Side-chain substitutions in a minibinder against DNA polymerase V

The target is DNA polymerase V from Betaproteobacteria, possibly just one domain of it: MLLPFEHPDSSLARAHFHLRFLSPAEVAERVSFPVFATGIRAGFPSPAADFVEGRLDLNDLIQHHEATFFAWCEGDSMTGLGLRDGDLLVIDKAVEPEMGDIVVAEINAEFTVKRLGRQEGKPHLLPANPAYPPIPVPPEGIQVWGVVIRVIHDPRPRAKRRQP

The starting binder, our first baseline, is: MKNKLSEKELNIKYKGYNFKALLIRFSDGLLVVTIRADGKIQNYLFDSDISDEKLIKSIKRYVKIFYKKYLQ

Modelled complex:
């Protein structure tokens, strides 16, 4: 199996973070979209008459196209790092993990999303929610399936969202 | 803040494939092992304090797992 499928047995993991994987192996269409050449300032109105169009192909945000995949974030264990239930995660397998990164790791045949950090001077997978314990990197090591490089959040109320 | 302390590459032959394992130890106590074979890549995290003996044993185990997942 080249990419994992969603793990349906989650009874013990319901208080934990779950991923529903999507394969990026389909050929992405090469499209670009208009983008304001000048940023829109948060907190102050931007003049509408100053709209200056640039173009962005979203695939340009992806560094390693053949090593990138997507997963839906399920659960709330990482909300302290801005990952919310229903977010779409962009995950790159070719990025070398570093301290501070949000990583997708495989532990006991289950996927988890944690921040790579330190506890008591040793590397750990850290939750953003203090209700969950840190996980030390075991002596046999941990397999990392990728680094979360982007998060796409739908800010609309959940009742108004349209599911892909 | 983070500095590379050492970098080493191992070549491991298994089941007809040549696996390249890049081992990078960092000053923040992290050891990252990147295994590549046949255009596939997988990263592994270790505590940098791991002994060389245990590290090599784990890498060989991960080469077998890598083979089963990607190449078999």
């Amino acid at each position: 199996m080249l990419l994992p499928f969603e793990h349906p047995d989650s009874s013990l993991a319901r208080a934990h973070f779950h991923l529903r994987f999507l394969s990026p192996a389909e050929v992405a269409e090469r499209v670009s979209f208009p983008v304001f050449a000048t940023g829109i300032r948060a907190g102050f109105p931007s003049p509408a008459a100053d709209f200056v169009e640039g173009r962005l192909d979203l695939n340009d945000l992806i560094q390693h196209h053949e090593a990138t995949f997507f997963a839906w974030c399920e659960g709330d264990s990482m909300t302290g790092l801005g990952l919310r239930d229903g977010d779409l995660l962009v995950i790159d397998k070719a990025v070398e993990p570093e301290m501070g990164d949000i990583v997708v790791a495989e532990i006991n045949a289950e996927f988890t999303v944690k921040r790579l950090g330190r506890q008591e001077g040793k590397p750990h997978l850290l939750p953003a929610n203090p209700a969950y314990p840190p996980i030390p990197v075991p002596p046999e090591g941990i397999q990392v399936w990728g680094v979360v490089i982007r998060v796409i959040h739908d800010p609309r109320p959940r009742a108004k969202r349209r599911q892909p | 803040m983070k500095n590379k302390l050492s970098e080493k590459e191992l070549n491991i032959k298994y089941k007809g494939y040549n696996f390249k394992a890049l081992l990078i130890r960092f000053s923040d106590g992290l050891l990252v092992v990147t295994i590549r074979a046949d255009g596939k890549i997988q990263n592994y995290l270790f505590d940098s304090d791991i002994s060389d003996e245990k590290l090599i044993k784990s890498i060989k185990r991960y080469v077998k797992i890598f083979y089963k997942k990607y190449l078999q």

Every structure and binding outcome here is predicted by computation, and none is measured.

Round 1 evaluates Q42R/K69P. This binder is predicted to bind more weakly than the baseline. On the binder's fourth strand, R42 loses the glutamine's hydrogen bond to the target's V144 backbone. In the helix, P69 gives up a salt bridge to target E106 and packing on W145, and proline may also distort the helix.

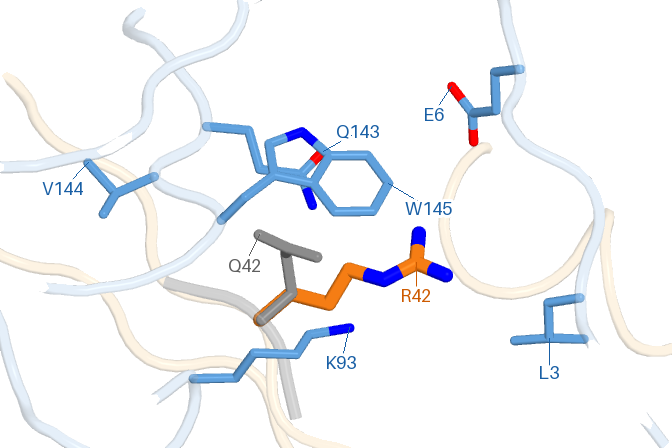
Q42R near target K93, Q143 and V144, with the old side chain gray, the new one orange and target residues blue. Each close-up shows one of several predicted models, with close polar atoms joined by dashes; a bond that most other predictions lack is treated as absent in the text.

In round 2, Y44N/D47M appears in the prediction to compromise binding severely. Both sit on the fourth strand, where Y44 rests on target Q143 and D47 pairs with target K122. The variant has no reliable pose, so contacts cannot explain the loss.

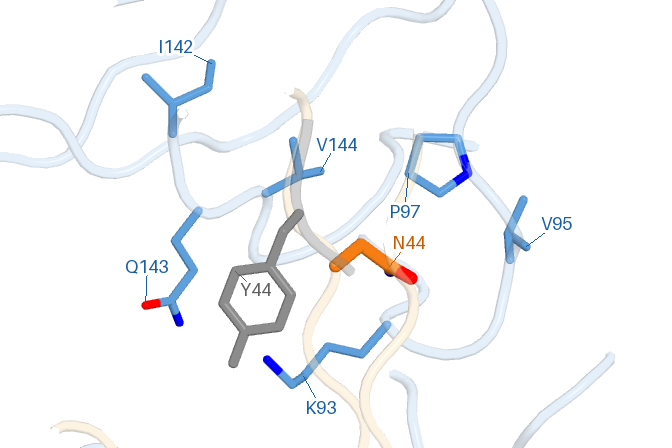
Y44N near target I142, Q143 and V144.

The round 3 binder, bearing L30I/I50Y, is expected to engage the target less tightly than the baseline. On the third strand, I30 keeps target L116 but loses M99. The loop residue Y50 gains packing and a hydrogen bond at target P139, apparently without enough benefit.

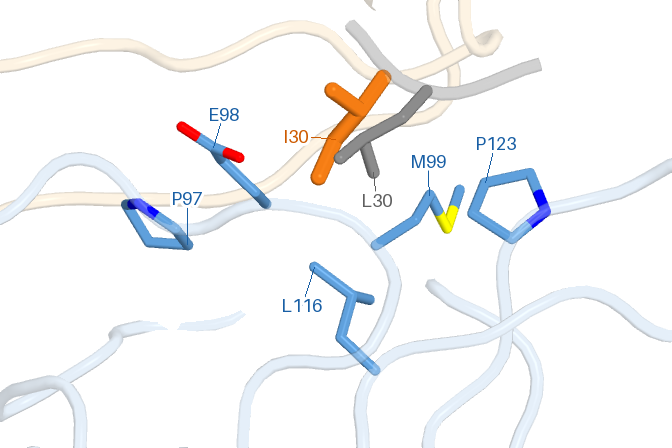
L30I near target M99 and L116.

For round 4, L45Y/K69Y is predicted to reduce affinity sharply. No trustworthy pose emerges. L45 normally nestles among target P97, L116 and V144, where tyrosine may be too bulky, although replacing K69 could also contribute.

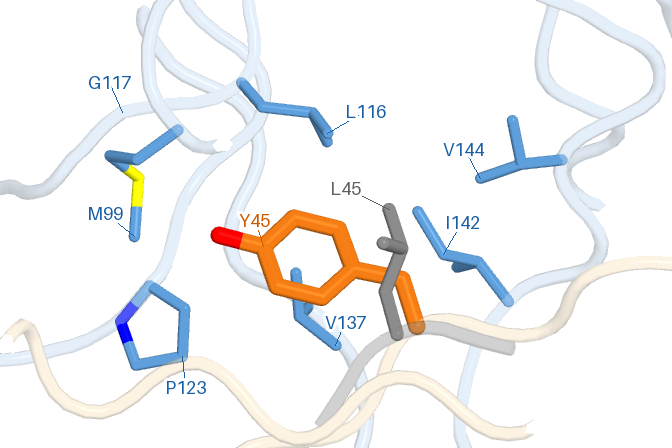
L45Y near target L116, I142 and V144.

In round 5 it is Y44N/S58H that is evaluated, and the modelled binder is about as tight as the baseline. N44 only grazes target I142 and Q143, while H58 in the helix packs against target E140. Y44N is tolerated here, which casts suspicion on D47M in round 2, unless H58 is compensating.

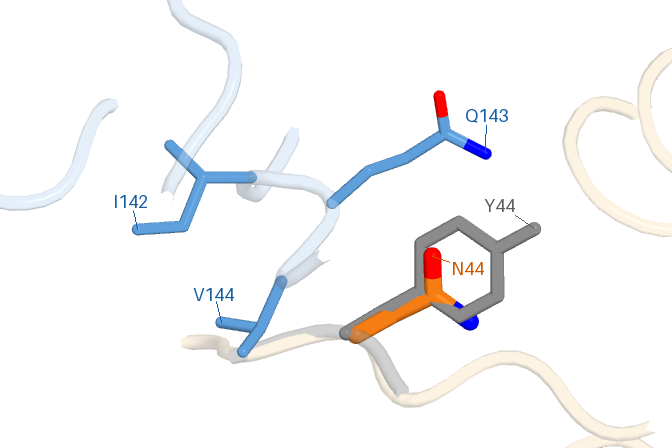
Y44N beside target I142 and Q143.

Round 6 evaluates N43D/Y62H. Predicted binding roughly matches the baseline. D43 loses hydrogen bonds to the target's K93 and V95 backbone but keeps its main-chain pairing with V144. In the helix, H62 still bonds to target E140, though no longer to G141. New bonds from binder K2 and D28 may offset these losses.

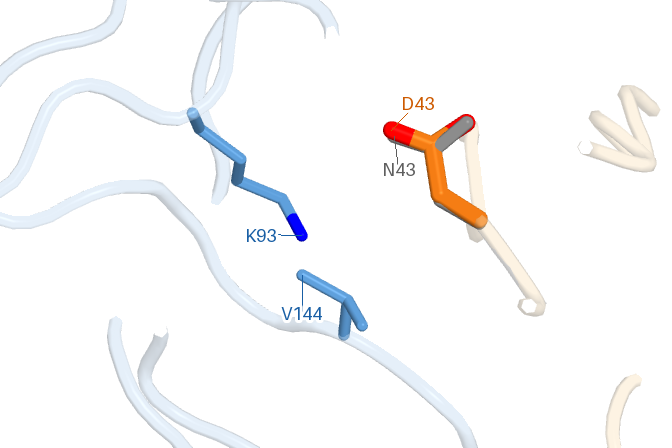
N43D near target K93 and V144, with the old binder laid onto the new pose.

In round 7, K2I/N43V appears to compromise modelled binding. Near the binder's N-terminus, I2 touches target M99 but cannot keep the salt bridge to E98. V43 retains the strand pairing while trading side-chain hydrogen bonds for nonpolar contact. Either loss could matter.

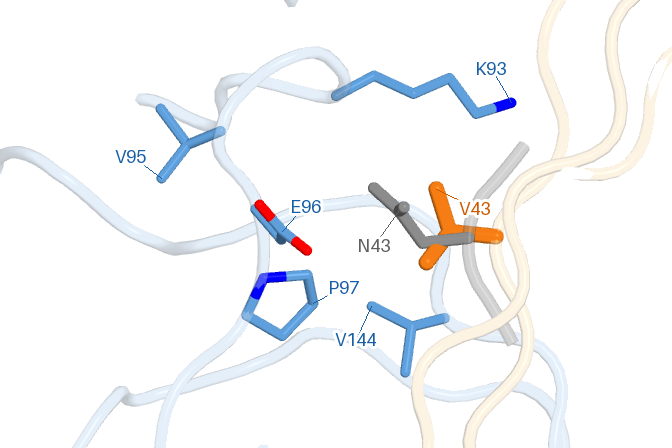
N43V near target K93, V95, P97 and V144.

The round 8 binder, bearing K2F/Y62L, is predicted to hold the target less tightly than the baseline. Neither new residue makes a lasting contact, so the salt bridge to target E98 and the hydrogen bonds to E140 and G141 disappear. Again, removing the charge at binder position 2 accompanies a decline.

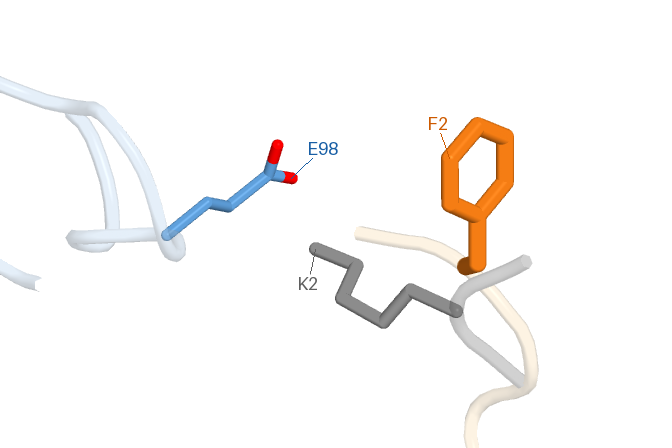
K2F near target E98.

For round 9, Q42R/D47Q is computed to be roughly neutral for affinity. R42 sits near the like-charged target K93. Q47 loses the salt bridge to target K122, but packs on V137 and bonds to its backbone. Since Q42R is tolerated here, K69P becomes the likelier cause in round 1.

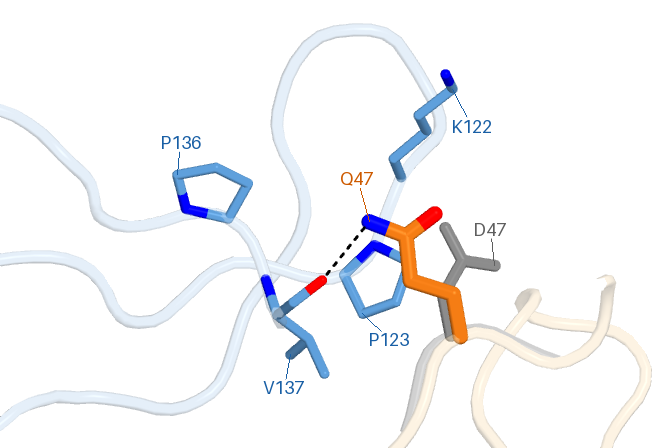
D47Q near target K122, P123 and V137.

In round 10 it is K2R/I65K that is evaluated, and the result is a tighter predicted binder than the baseline. Arginine's broad charged group lets R2 pair with both E96 and E98 of the target and bond to the P97 backbone. In the helix, K65 replaces a marginal contact with a salt bridge to target E106 and a hydrogen bond to Q143. Both plausibly help by complementing acidic surface, and the pair joins the baseline.

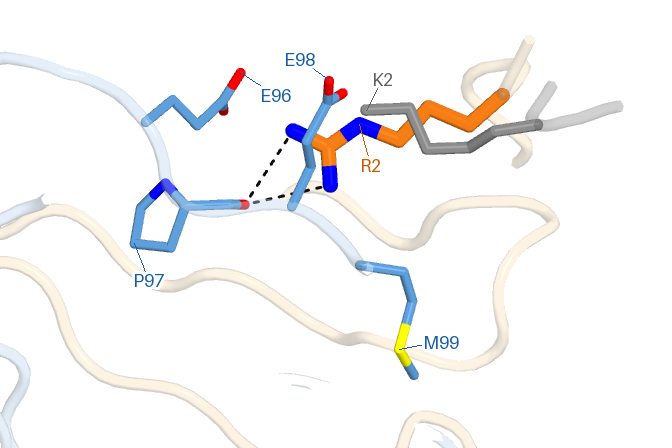
K2R near target E96, P97 and E98.

Round 11 evaluates K54L/Y62F. This binder is predicted to bind more strongly than the baseline. L54 gives a previously unengaged helix position contact with target P139. F62 exchanges the tyrosine's hydrogen bonds for packing on target G141 and I142. Nonpolar contact seems to suit this stretch, though the credit cannot be divided. Both substitutions are carried forward.

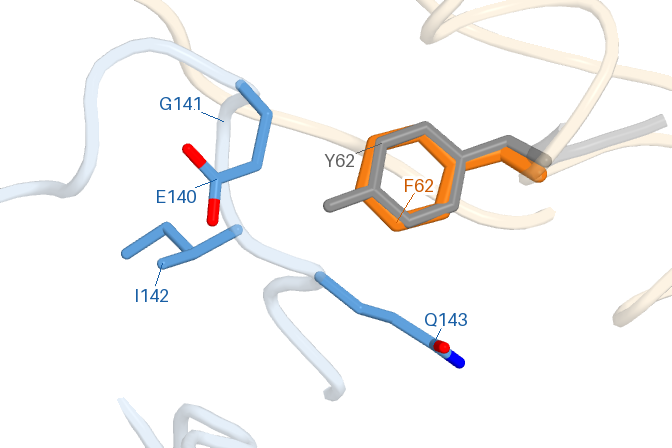
Y62F near target E140, G141 and I142.

In round 12, F46R/D47T appears to weaken predicted binding greatly. On the fourth strand, R46 bonds to the target's P139 backbone but no longer packs on E140, and T47 loses the salt bridge to target K122. Binder L54 and S58 also lose contacts, suggesting that the disturbance spreads to the helix.

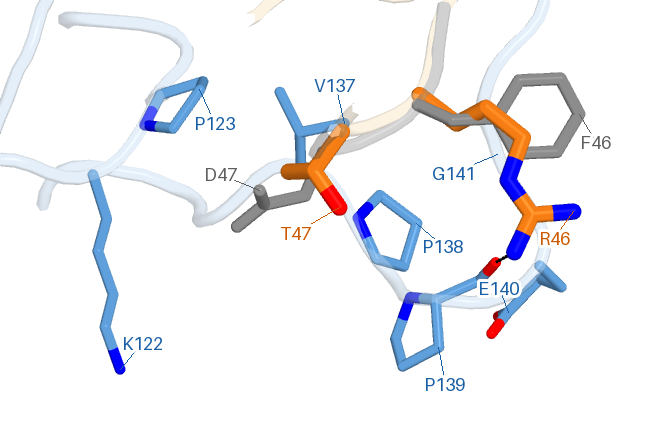
F46R/D47T near target K122, P123, P139 and E140.

The round 13 binder, bearing R2E/V32L, is expected to engage the target far less tightly than the baseline. E2 makes no stable contact, probably because target E96 and E98 repel it. On the third strand, L32 packs more closely on target E96 and P97, but this does not rescue the design.

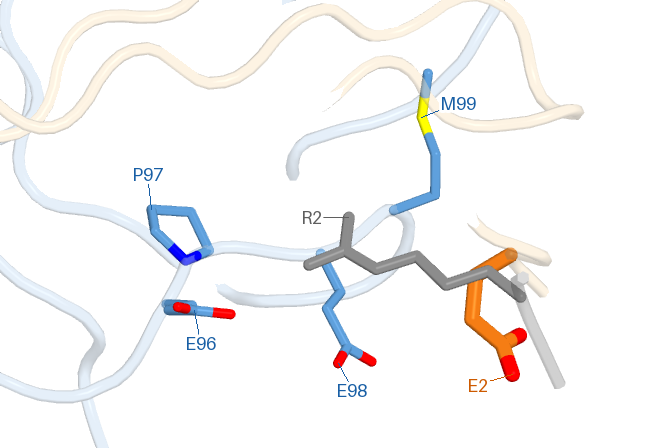
R2E near target E96 and E98.

For round 14, F46R/D49T is predicted to reduce affinity markedly. The loop residue T49 loses a salt bridge to target K122. R46 again bonds to target P139 at the expense of packing, and binder L54 and S58 lose the same contacts as in round 12. The repetition implicates F46R, although both rounds also remove an aspartate.

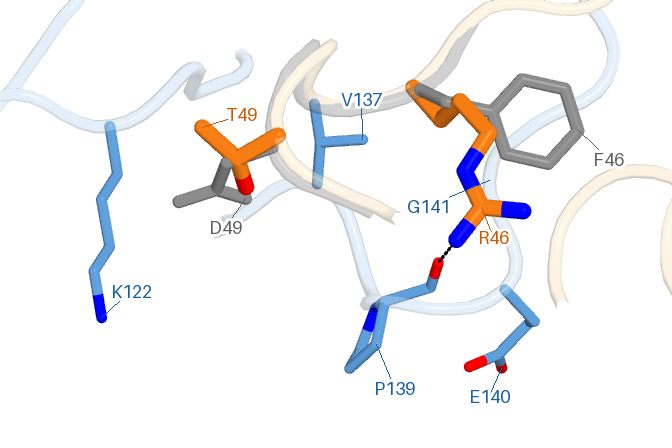
F46R/D49T near target K122, P139, E140 and G141.

In round 15 it is L45I/K69Q that is evaluated, and the modelled binder is tighter than the baseline. I45 preserves the leucine's contacts, and its branching generally suits a strand. Q69 trades the salt bridge to target E106 for a hydrogen bond to Q143 and still packs on W145. That trade may be affordable because binder K65 also reaches E106. Binder Q42 gains hydrogen bonds too, and the baseline takes both substitutions.

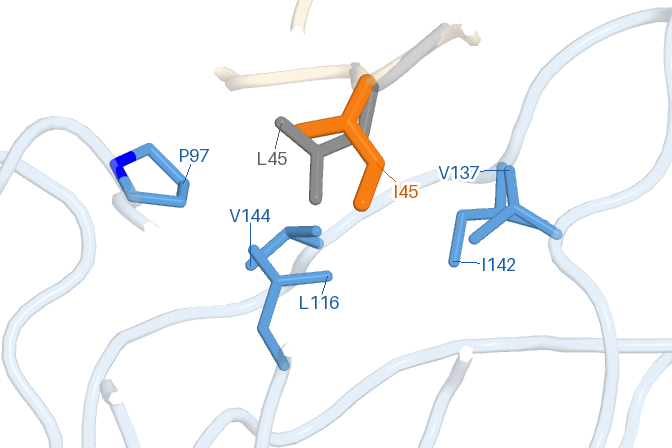
L45I among target P97, L116, I142 and V144.

Round 16 evaluates Y44Q/R61N. Predicted binding is about as strong as the baseline's. Q44 packs on target I142 and Q143 as tyrosine does, so a ring seems unnecessary there. In the helix, N61 loses a hydrogen bond to target E140 with little net effect. The baseline stays.

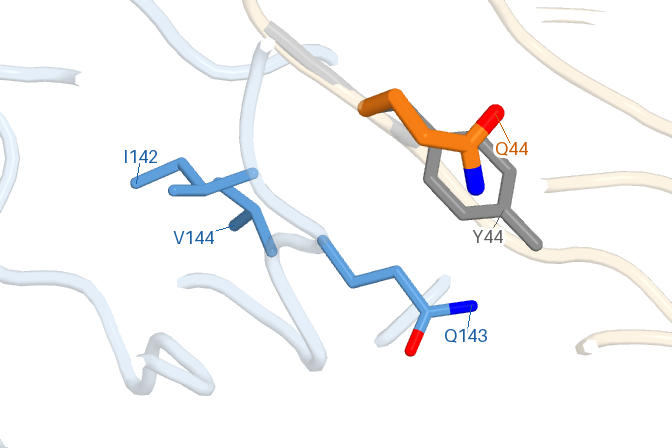
Y44Q beside target I142 and Q143.

In round 17, D47N/S58F appears about neutral in the prediction. N47 keeps its contact with target P123 but loses the salt bridge to K122. F58 gives up a hydrogen bond to target E140 and extends its packing to P139. As in round 9, an amide can stand in for the binder's aspartate, and the baseline is unchanged.

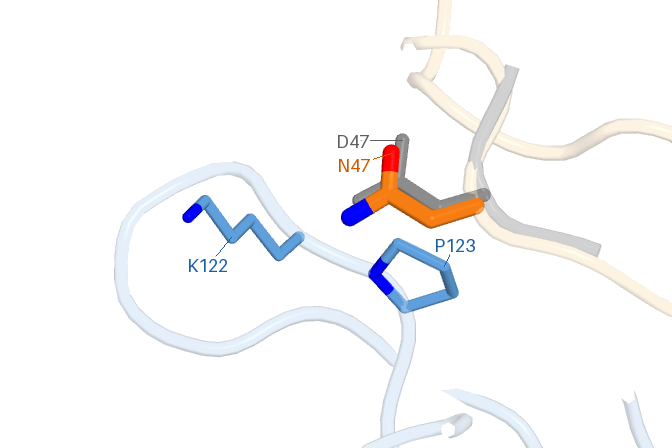
D47N near target K122 and P123.

The round 18 binder, bearing L30I/F46W, is expected to engage the target about as tightly as the baseline. I30 touches less of the target, losing E98 and P123. W46 bonds to target P139, as arginine does, but keeps the packing on E140 and G141. Binder L54 again loses target P139, so that loss alone is unlikely to explain rounds 12 and 14. Neither substitution is kept.

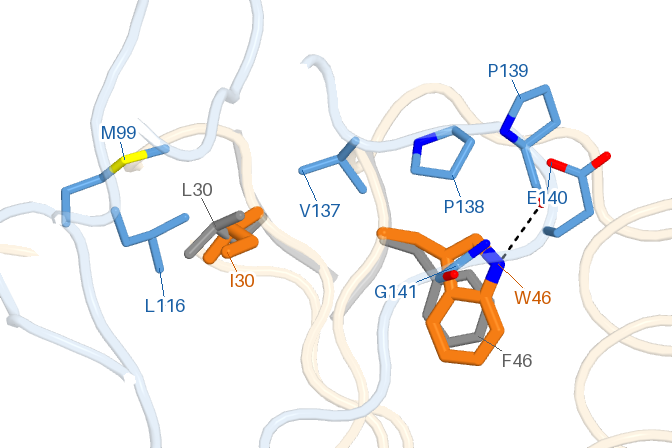
L30I/F46W near target M99, L116, P139, E140 and G141.

The best design overall comes from round 15 and carries K2R/L45I/K54L/Y62F/I65K/K69Q. It has a confidently modelled interface and is predicted to bind far better than the starting binder.

Its sequence is: MRNKLSEKELNIKYKGYNFKALLIRFSDGLLVVTIRADGKIQNYIFDSDISDELLIKSIKRFVKKFYKQYLQ

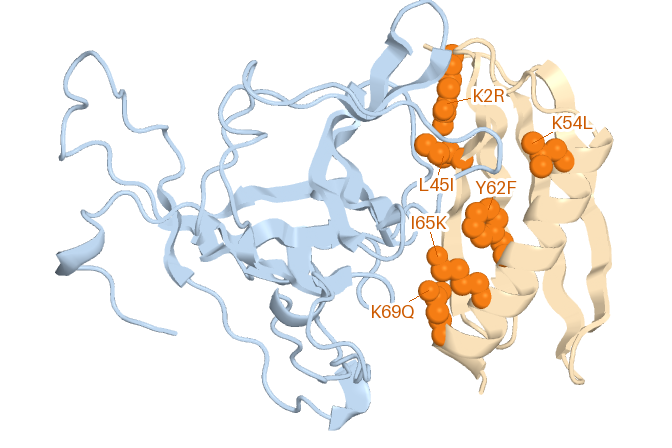
The final complex, with the target pale blue, the binder pale orange and side chains that differ from the start as orange spheres.

Against this target, the predictions favor a binder strand whose positions 43 and 45 pair with the target backbone at V144 and I142. Position 45 suits a medium-sized aliphatic side chain, set among target P97, L116, I142 and V144, and position 46 suits an aromatic ring over target E140 and G141. The favored designs put positive charge at binder positions 2 and 65, facing target E96, E98 and E106. Along the helix they use leucine at 54 and phenylalanine at 62 to cover the target from P139 to I142, and glutamine at 69 beside target Q143 and W145. Binder positions 44 and 58 are more forgiving, and 47 accepts aspartate or an amide.

The predictions argue against an acidic or nonpolar residue at binder position 2, arginine at 46, tyrosine at 45, methionine at 47 and proline at 69. Every substitution comes with a partner, so each of these preferences remains an inference.